Designing a minibinder against a ribonuclease P protein

A surface that mixes positive charges with exposed aromatic rings asks two things of a binder: it must cover the nonpolar patches while leaving nearby charges either solvated or paired. The ribonuclease P protein component from Acidobacteriota presents such a site, a set of strands bordered by arginine-bearing helices and loops. All structures and binding effects here are model predictions, and experiments could show otherwise.

Target sequence: MKVSSESFPKSARLLKHADFDRVYRAGQRHFSSNMSVFFLRRMEKQEQAKDAGPRIGLTVGRALGGAVMRNRIRRRMRAAVRKQLAKLRQPVDVVFNPRKSAAEMDFGALTNEIGQAFAAITAGRNSMRSVKQ

Starting binder, 94 residues: SLDIENMSVEELMEKIKQLKAEIAELLKKGEDIVELMKLASKLFARLAVLERKSKAGKRRRRRARRPSVAAELFAKFMAELYYGGGDDDDDYDD

A model of the two together, with the target as the first chain:
Amino acid sequence: MKVSSESFPKSARLLKHADFDRVYRAGQRHFSSNMSVFFLRRMEKQEQAKDAGPRIGLTVGRALGGAVMRNRIRRRMRAAVRKQLAKLRQPVDVVFNPRKSAAEMDFGALTNEIGQAFAAITAGRNSMRSVKQ
Amino acid sequence: SLDIENMSVEELMEKIKQLKAEIAELLKKGEDIVELMKLASKLFARLAVLERKSKAGKRRRRRARRPSVAAELFAKFMAELYYGGGDDDDDYDD
Repeated sequence: MKVSSESFPKSARLLKHADFDRVYRAGQRHFSSNMSVFFLRRMEKQEQAKDAGPRIGLTVGRALGGAVMRNRIRRRMRAAVRKQLAKLRQPVDVVFNPRKSAAEMDFGALTNEIGQAFAAITAGRNSMRSVKQ
Repeated sequence: SLDIENMSVEELMEKIKQLKAEIAELLKKGEDIVELMKLASKLFARLAVLERKSKAGKRRRRRARRPSVAAELFAKFMAELYYGGGDDDDDYDD
């Protein structure tokens, strides 16, 4: 049983292509300087306690560069997400589309940008019922 | 600037195609894509509006909910932009 202690848990990962596609098709969009963020609240049935939290996916395709560059982006994004994940306690699927700058930008700035995205998702959650028309 | 509310479906689709190519080049260079992505999002939103107008005169009573064509096209746009139109296992390793 091997788990990277610096990674967020598997239950908080968005892994399936179909789930990414659903977020792109139906989710809300947040565009910031170094990443695009897409998010979709899950309409889970009650009694699904094990699926009550967020699921985070990353889109790091070959458009961003070669394997070394992409792996660097993934590692930095995962580390930054992990530091901010406690801010997001809702059943929401979130897909991050980082740009190449995520590989080398200041890590504190990267972390802050992710935190701002999570804050926007959380703030919209409380008012989404009244503006969802 | 672009007059989105007066564009036909055909004009919207052509502009989306041009924008995809432009964004793809900026992504490859590592340059800022924010304003172009926002524009793309607006074009797909307009497509969704026109799709709704086209359905307003039809008797769509009890059909199962399905994604709009505009929504499906946006998901395809994102996949093609980042993966070149095919699945690439590098982005789903997480």

At the start, the binder's second helix lays M37, K38 and S41 against target F31. Its third helix sets F74 and M78 against target F38, with Y82 and Y83 near target T59, and an acidic tail follows. Every change is to the binder, and each mutant is made from and compared with the incumbent, the best design so far.

1. The first mutant combines D32Q, I33Q, A75R and D88Q. Binder I33 rests on target R99 and A75 on target R25, while the two aspartates only graze the target. Predicted affinity decreases. The binder shifts, and its new R75 lies against target D21 and R25. Repulsion between the arginines may contribute, though no change is tested alone.

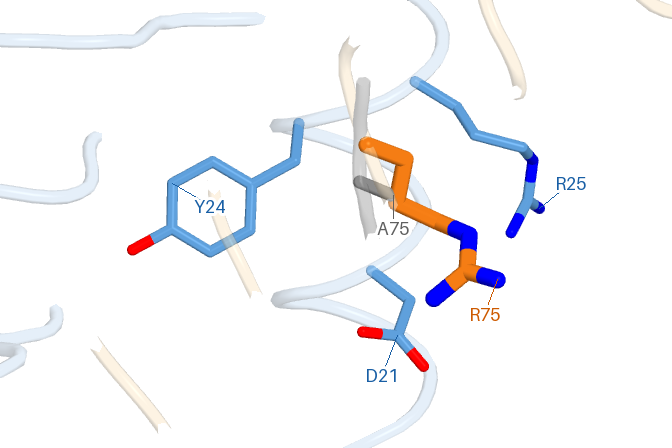
A75R is shown with target D21, Y24 and R25, with the old side chain gray, the new one orange and target residues blue. Only one of the repeated predictions is pictured each time, with dashes for its possible hydrogen bonds; only those that persist from model to model count as bonds in the text.

2. V34T, K42A, R65K and R66E come together. Of the four original residues, only V34 in the second helix has a steady contact, with target S33. The mutant is predicted to bind better and becomes the incumbent. Binder T34 hydrogen-bonds to target R99 and the backbone of target S32, and binder L27 now meets target A63. Threonine adds a hydroxyl to a valine-like shape, which plausibly suits this polar edge, but this comparison cannot divide the credit.

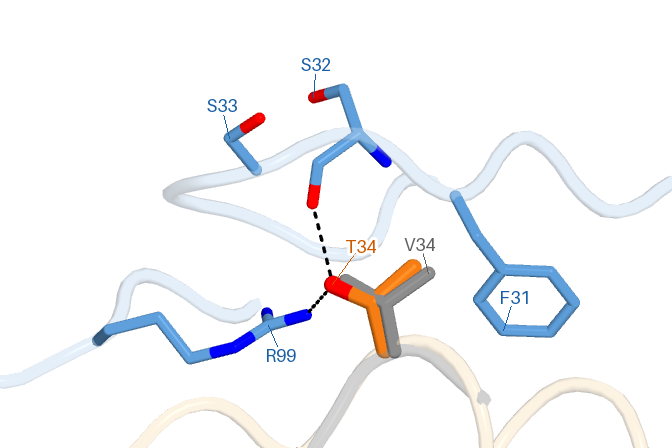
V34T appears beside target F31, S32, S33 and R99.

3. D88Y replaces a tail aspartate that has no lasting contact with the target. The change is predicted to impair binding severely. The tyrosine does lie against target H17, so the contacts alone do not explain the loss. Removing negative charge near a basic protein is one possible cost.

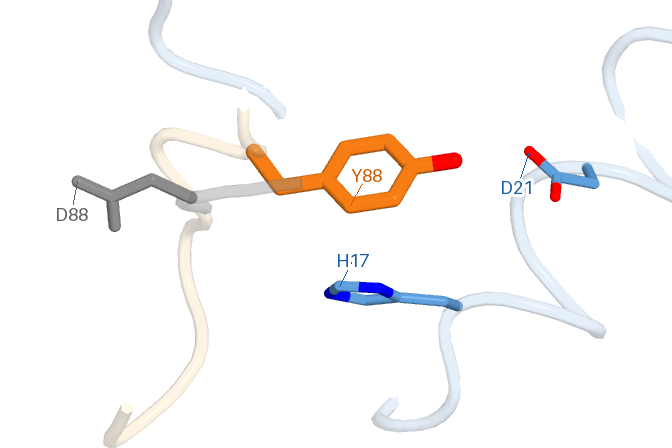
D88Y is drawn with target H17 and D21.

4. E72Y alters a third-helix glutamate that leans on target R25. Predicted binding diminishes. The tyrosine makes only glancing contact with that arginine, suggesting that a flexible acidic side chain is a more suitable neighbor for it than a neutral ring.

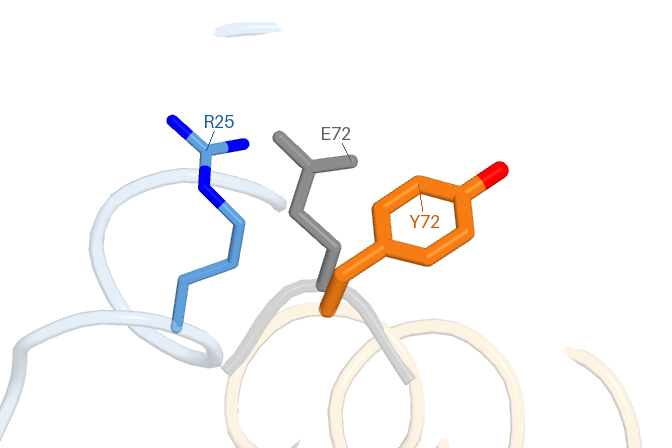
E72Y is shown next to target R25.

5. This mutant carries P67Y, F74V, Y82T and D93W. Binder P67 brushes target R25, and F74 contacts target Y24, R29 and F38. Binder Y82 sits against target T59, L64 and N97, while D93 forms a salt bridge with target R78. Predicted affinity decreases sharply. Binder Y67 now lies on target R25 and W93 finds a broad patch including target F8, I56 and L58, but V74 and T82 give up most of the packing at their positions. The new contacts apparently cannot make up for two central rings and a salt bridge, although the individual costs are unknown.

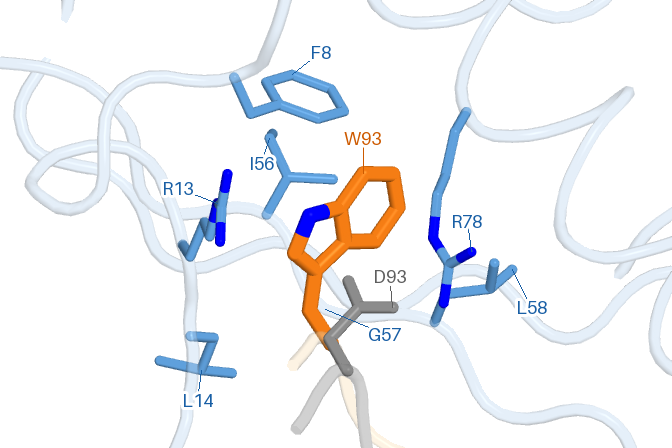
D93W is shown among target F8, R13, I56, L58 and R78.

6. I33V, A40V, E72F and F74Y are made at once. Binder I33 touches target R99, E72 touches target R25, and F74 lies against target Y24, R29 and F38, while A40 has no regular partner. The combination is predicted to bind much worse. It cannot be placed reliably on the target, so there are no new contacts to show which change is responsible.

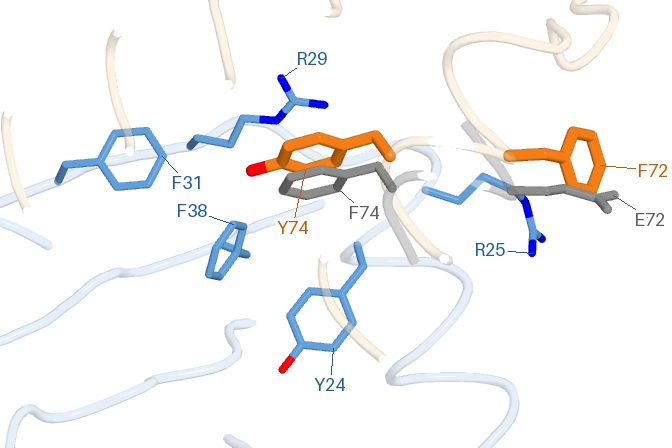
F74Y and E72F appear with target Y24, R25, R29, F31 and F38.

7. The changes are L27A, K28R, D32M and Y83E. Binder L27 contacts target A63, K28 makes a backbone hydrogen bond to target K100, D32 skims target S33, and Y83 covers target T59 and G61. Together they are predicted to diminish binding. In a shifted pose, binder E83 pairs with target R62 and M32 meets target S33, but the first helix loses its hydrogen bond and most of its packing. These losses, with that of the tyrosine, may outweigh the gains.

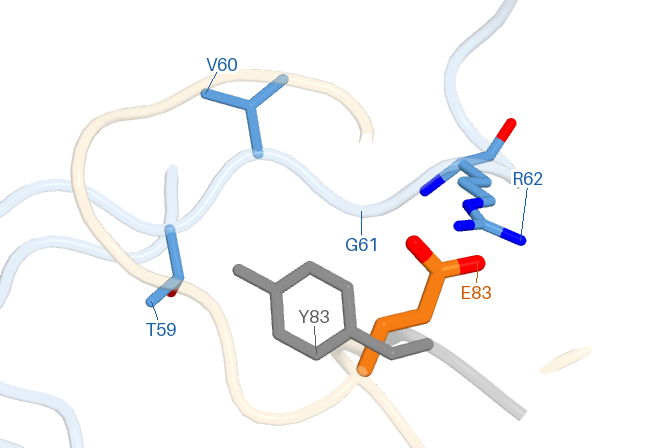
Y83E is drawn beside target T59, V60, G61 and R62.

8. I33E, T34E, G57A and Y92F form the next mutant. Binder I33 and T34 both engage target R99, with T34 also bonding to target S32. Binder Y92 rests on target H17 and F20, and G57 has no steady contact. Predicted affinity falls steeply, and no dependable bound arrangement emerges. Replacing the compact threonine may matter, but the cause is unresolved.

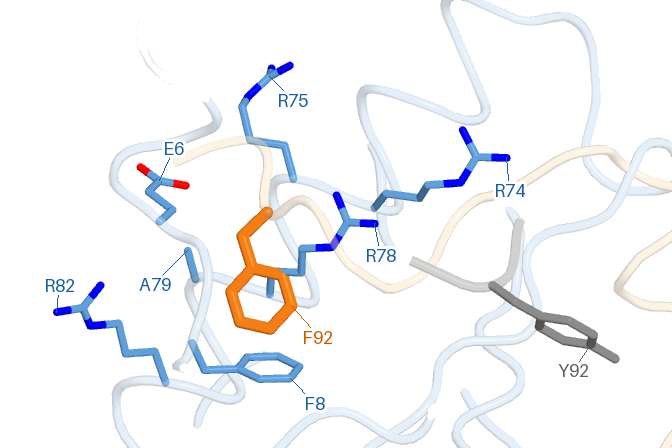
Y92F, with the mutant laid onto the earlier design's pose, is shown with target F8, R74, R75, R78 and R82.

9. T34V restores the original valine in place of the threonine that hydrogen-bonds to target S32 and R99. This single change is predicted to impair binding greatly. Valine makes neither bond and only brushes its target neighbors. Since the two side chains are similar in size, the hydroxyl is the likely difference, which also points to V34T as a contributor in mutant 2.

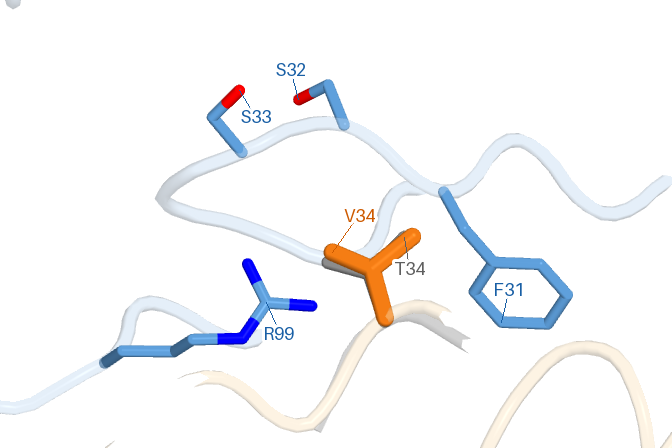
T34V is shown with target F31, S32, S33 and R99.

10. D91W replaces a tail aspartate that forms a salt bridge with target R74. The mutant is predicted to bind worse. The pose moves, and the tryptophan settles against target F8, R13, I56, L58 and R78. Broader packing by the tail seems not to repay the lost charge pair or the rearrangement.

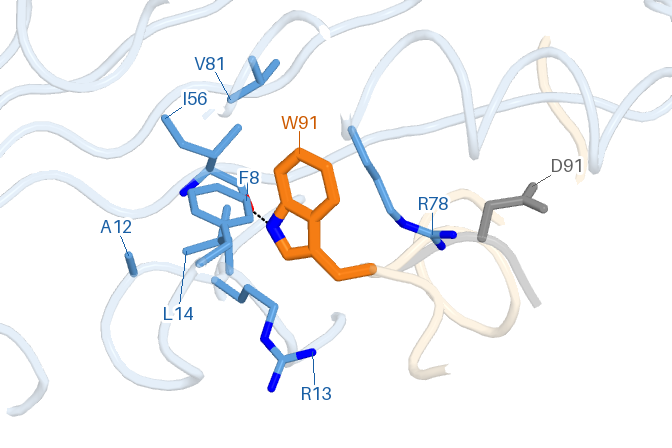
D91W, with the old binder laid onto the new pose, appears with target F8, R13, I56 and R78.

11. A45D puts an acid at a second-helix position with no consistent target contact. Predicted affinity increases, and this mutant takes over as the incumbent. Binder D45 forms a salt bridge with target R29. The likely advantage is that it adds a charge pair without giving up an existing interaction.

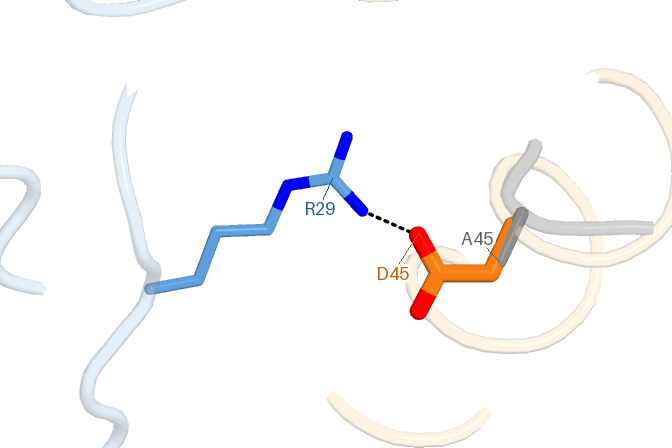
A45D is drawn with target R29.

12. T34N, M37T, L81F and Y92L are combined. Binder T34 bonds to target S32 and R99, M37 lies on target F31, L81 grazes target A63, and Y92 contacts target F20 and T59. A large decrease in predicted affinity follows, and the binder's placement is uncertain. Disturbing two neighboring contacts on the second helix could be the reason, but none of the four changes can be singled out.

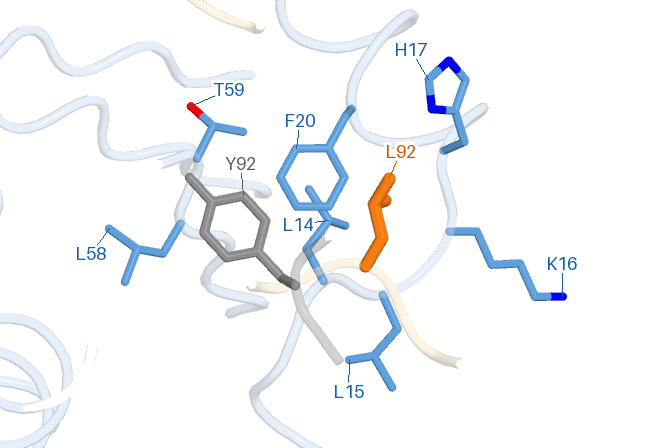
Y92L appears among target L14, H17, F20, L58 and T59.

13. S41D changes a serine that hydrogen-bonds to target R29 and sits against target F31. It is predicted to diminish binding markedly. The aspartate contacts both residues and even forms a salt bridge with the arginine, so the loss is not obvious from the contacts. A carboxylate may be costly to desolvate beside the aromatic ring, or may repel binder D45 one helical turn away.

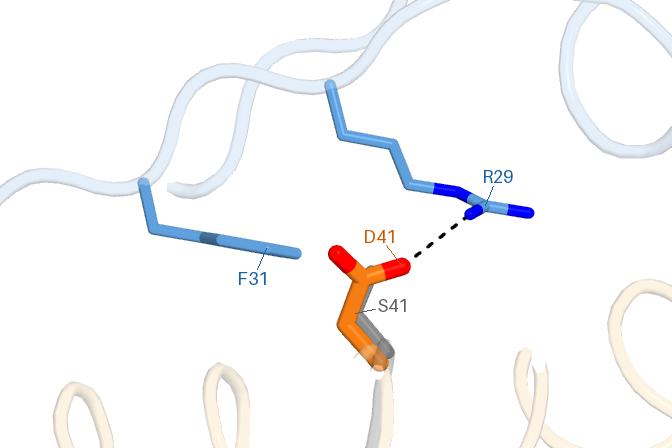
S41D is shown beside target R29 and F31.

14. M78R replaces the third-helix methionine that nestles against target Y24 and F38. The mutant is predicted to bind far worse. No trustworthy complex is obtained, but a reasonable inference is that this aromatic patch cannot accommodate a long, charged side chain.

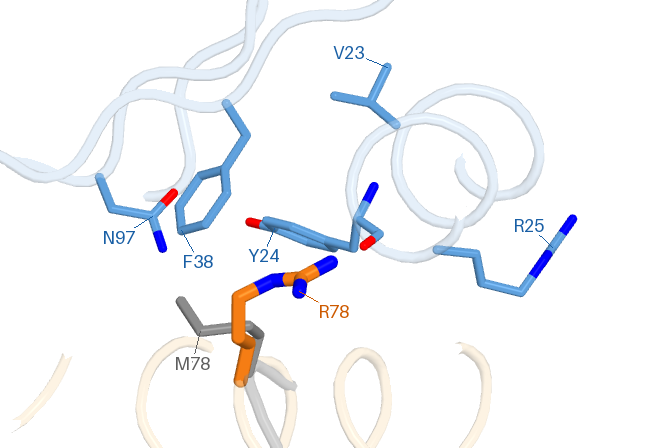
M78R, with the mutant laid onto the earlier design's pose, is drawn with target Y24, R25, F38 and N97.

15. This mutant brings K28G, F44P, Y83N and D88E. Binder K28 contacts target A63 and K100, F44 skims target R29, Y83 covers target T59 and G61, and D88 pairs with target R62 in this incumbent. Predicted affinity drops substantially. Binder G28 keeps the backbone bond to target K100, but the other three positions have no stable contact. The pose shifts, and binder D45 loses its salt bridge. Proline may distort the second helix, though its effect cannot be separated from the rest.

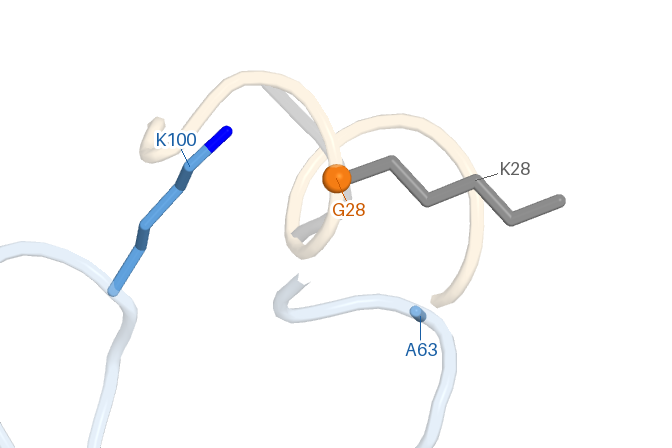
K28G appears with target A63 and K100.

16. D93P alters a tail residue that, in this incumbent, makes a backbone hydrogen bond to target R78. Predicted affinity is essentially unchanged, and the incumbent stays. The proline rests on target F20 instead, suggesting that the tail can trade one modest contact for another.

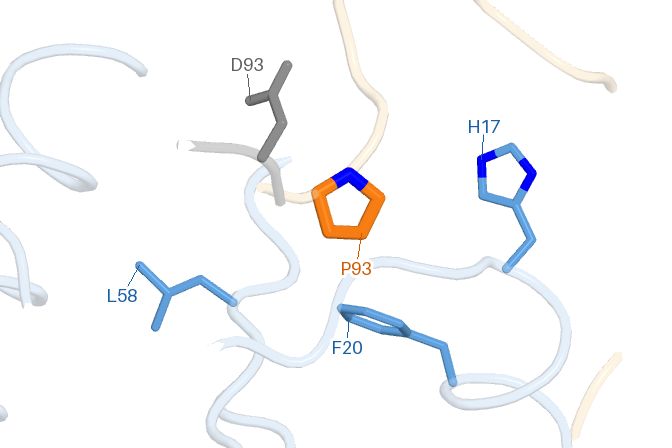
D93P, with the old binder laid onto the new pose, is shown with target H17, F20 and L58.

17. M78I substitutes isoleucine for the methionine lying against target Y24 and F38. The change is predicted to boost binding and is kept. Isoleucine touches the same two rings, so no new partner accounts for the gain. It remains nonpolar, unlike arginine, and its branched, less flexible side chain may fit more snugly or lose less freedom on binding than methionine.

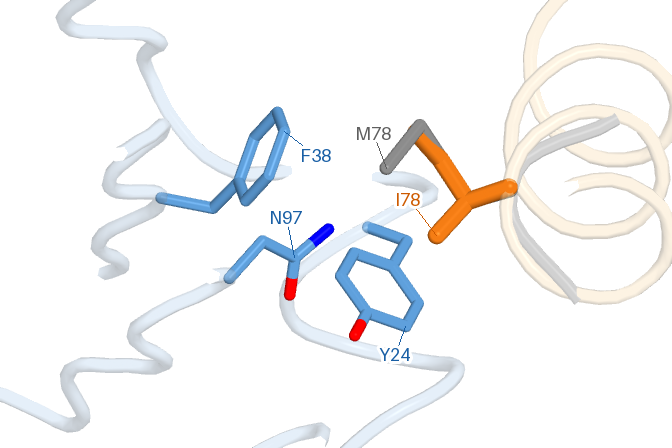
M78I is drawn beside target Y24, F38 and N97.

Mutant 17 is the best design overall and is predicted to bind far better than the start. It carries V34T, K42A, A45D, R65K, R66E and M78I.

Final sequence: SLDIENMSVEELMEKIKQLKAEIAELLKKGEDITELMKLASALFDRLAVLERKSKAGKRRRRRAKEPSVAAELFAKFIAELYYGGGDDDDDYDD

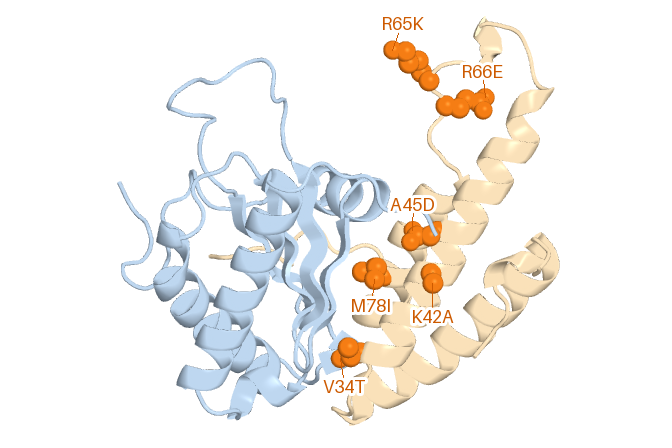
The whole final complex is shown with the target pale blue, the binder pale orange and side chains that differ from the start as orange spheres.

The predictions favor a nonpolar and aromatic center on the binder's third helix. I78 covers target Y24 and F38, F74 lies against target R29 and F38, and Y82 and Y83 meet the stretch from target T59 to L64, where Y82 also makes backbone hydrogen bonds. Binder M37 on target F31 and binder L27 on target A63 and L64 extend this packing. Of these positions only 78 is tested alone, so the case for keeping the others rests on their contacts and on combined changes.

Around that center, the predictions favor short polar side chains on the second helix: threonine at 34 for target S32 and R99, and serine at 41 with aspartate at 45 for target R29. They disfavor arginine at binder position 78, valine at 34, and aromatic replacements for binder E72, D88 or D91, even where the ring finds new contacts. Acids appear to suit this basic target only in certain places, since aspartates at 45 and 41 reach the same arginine with opposite predicted effects.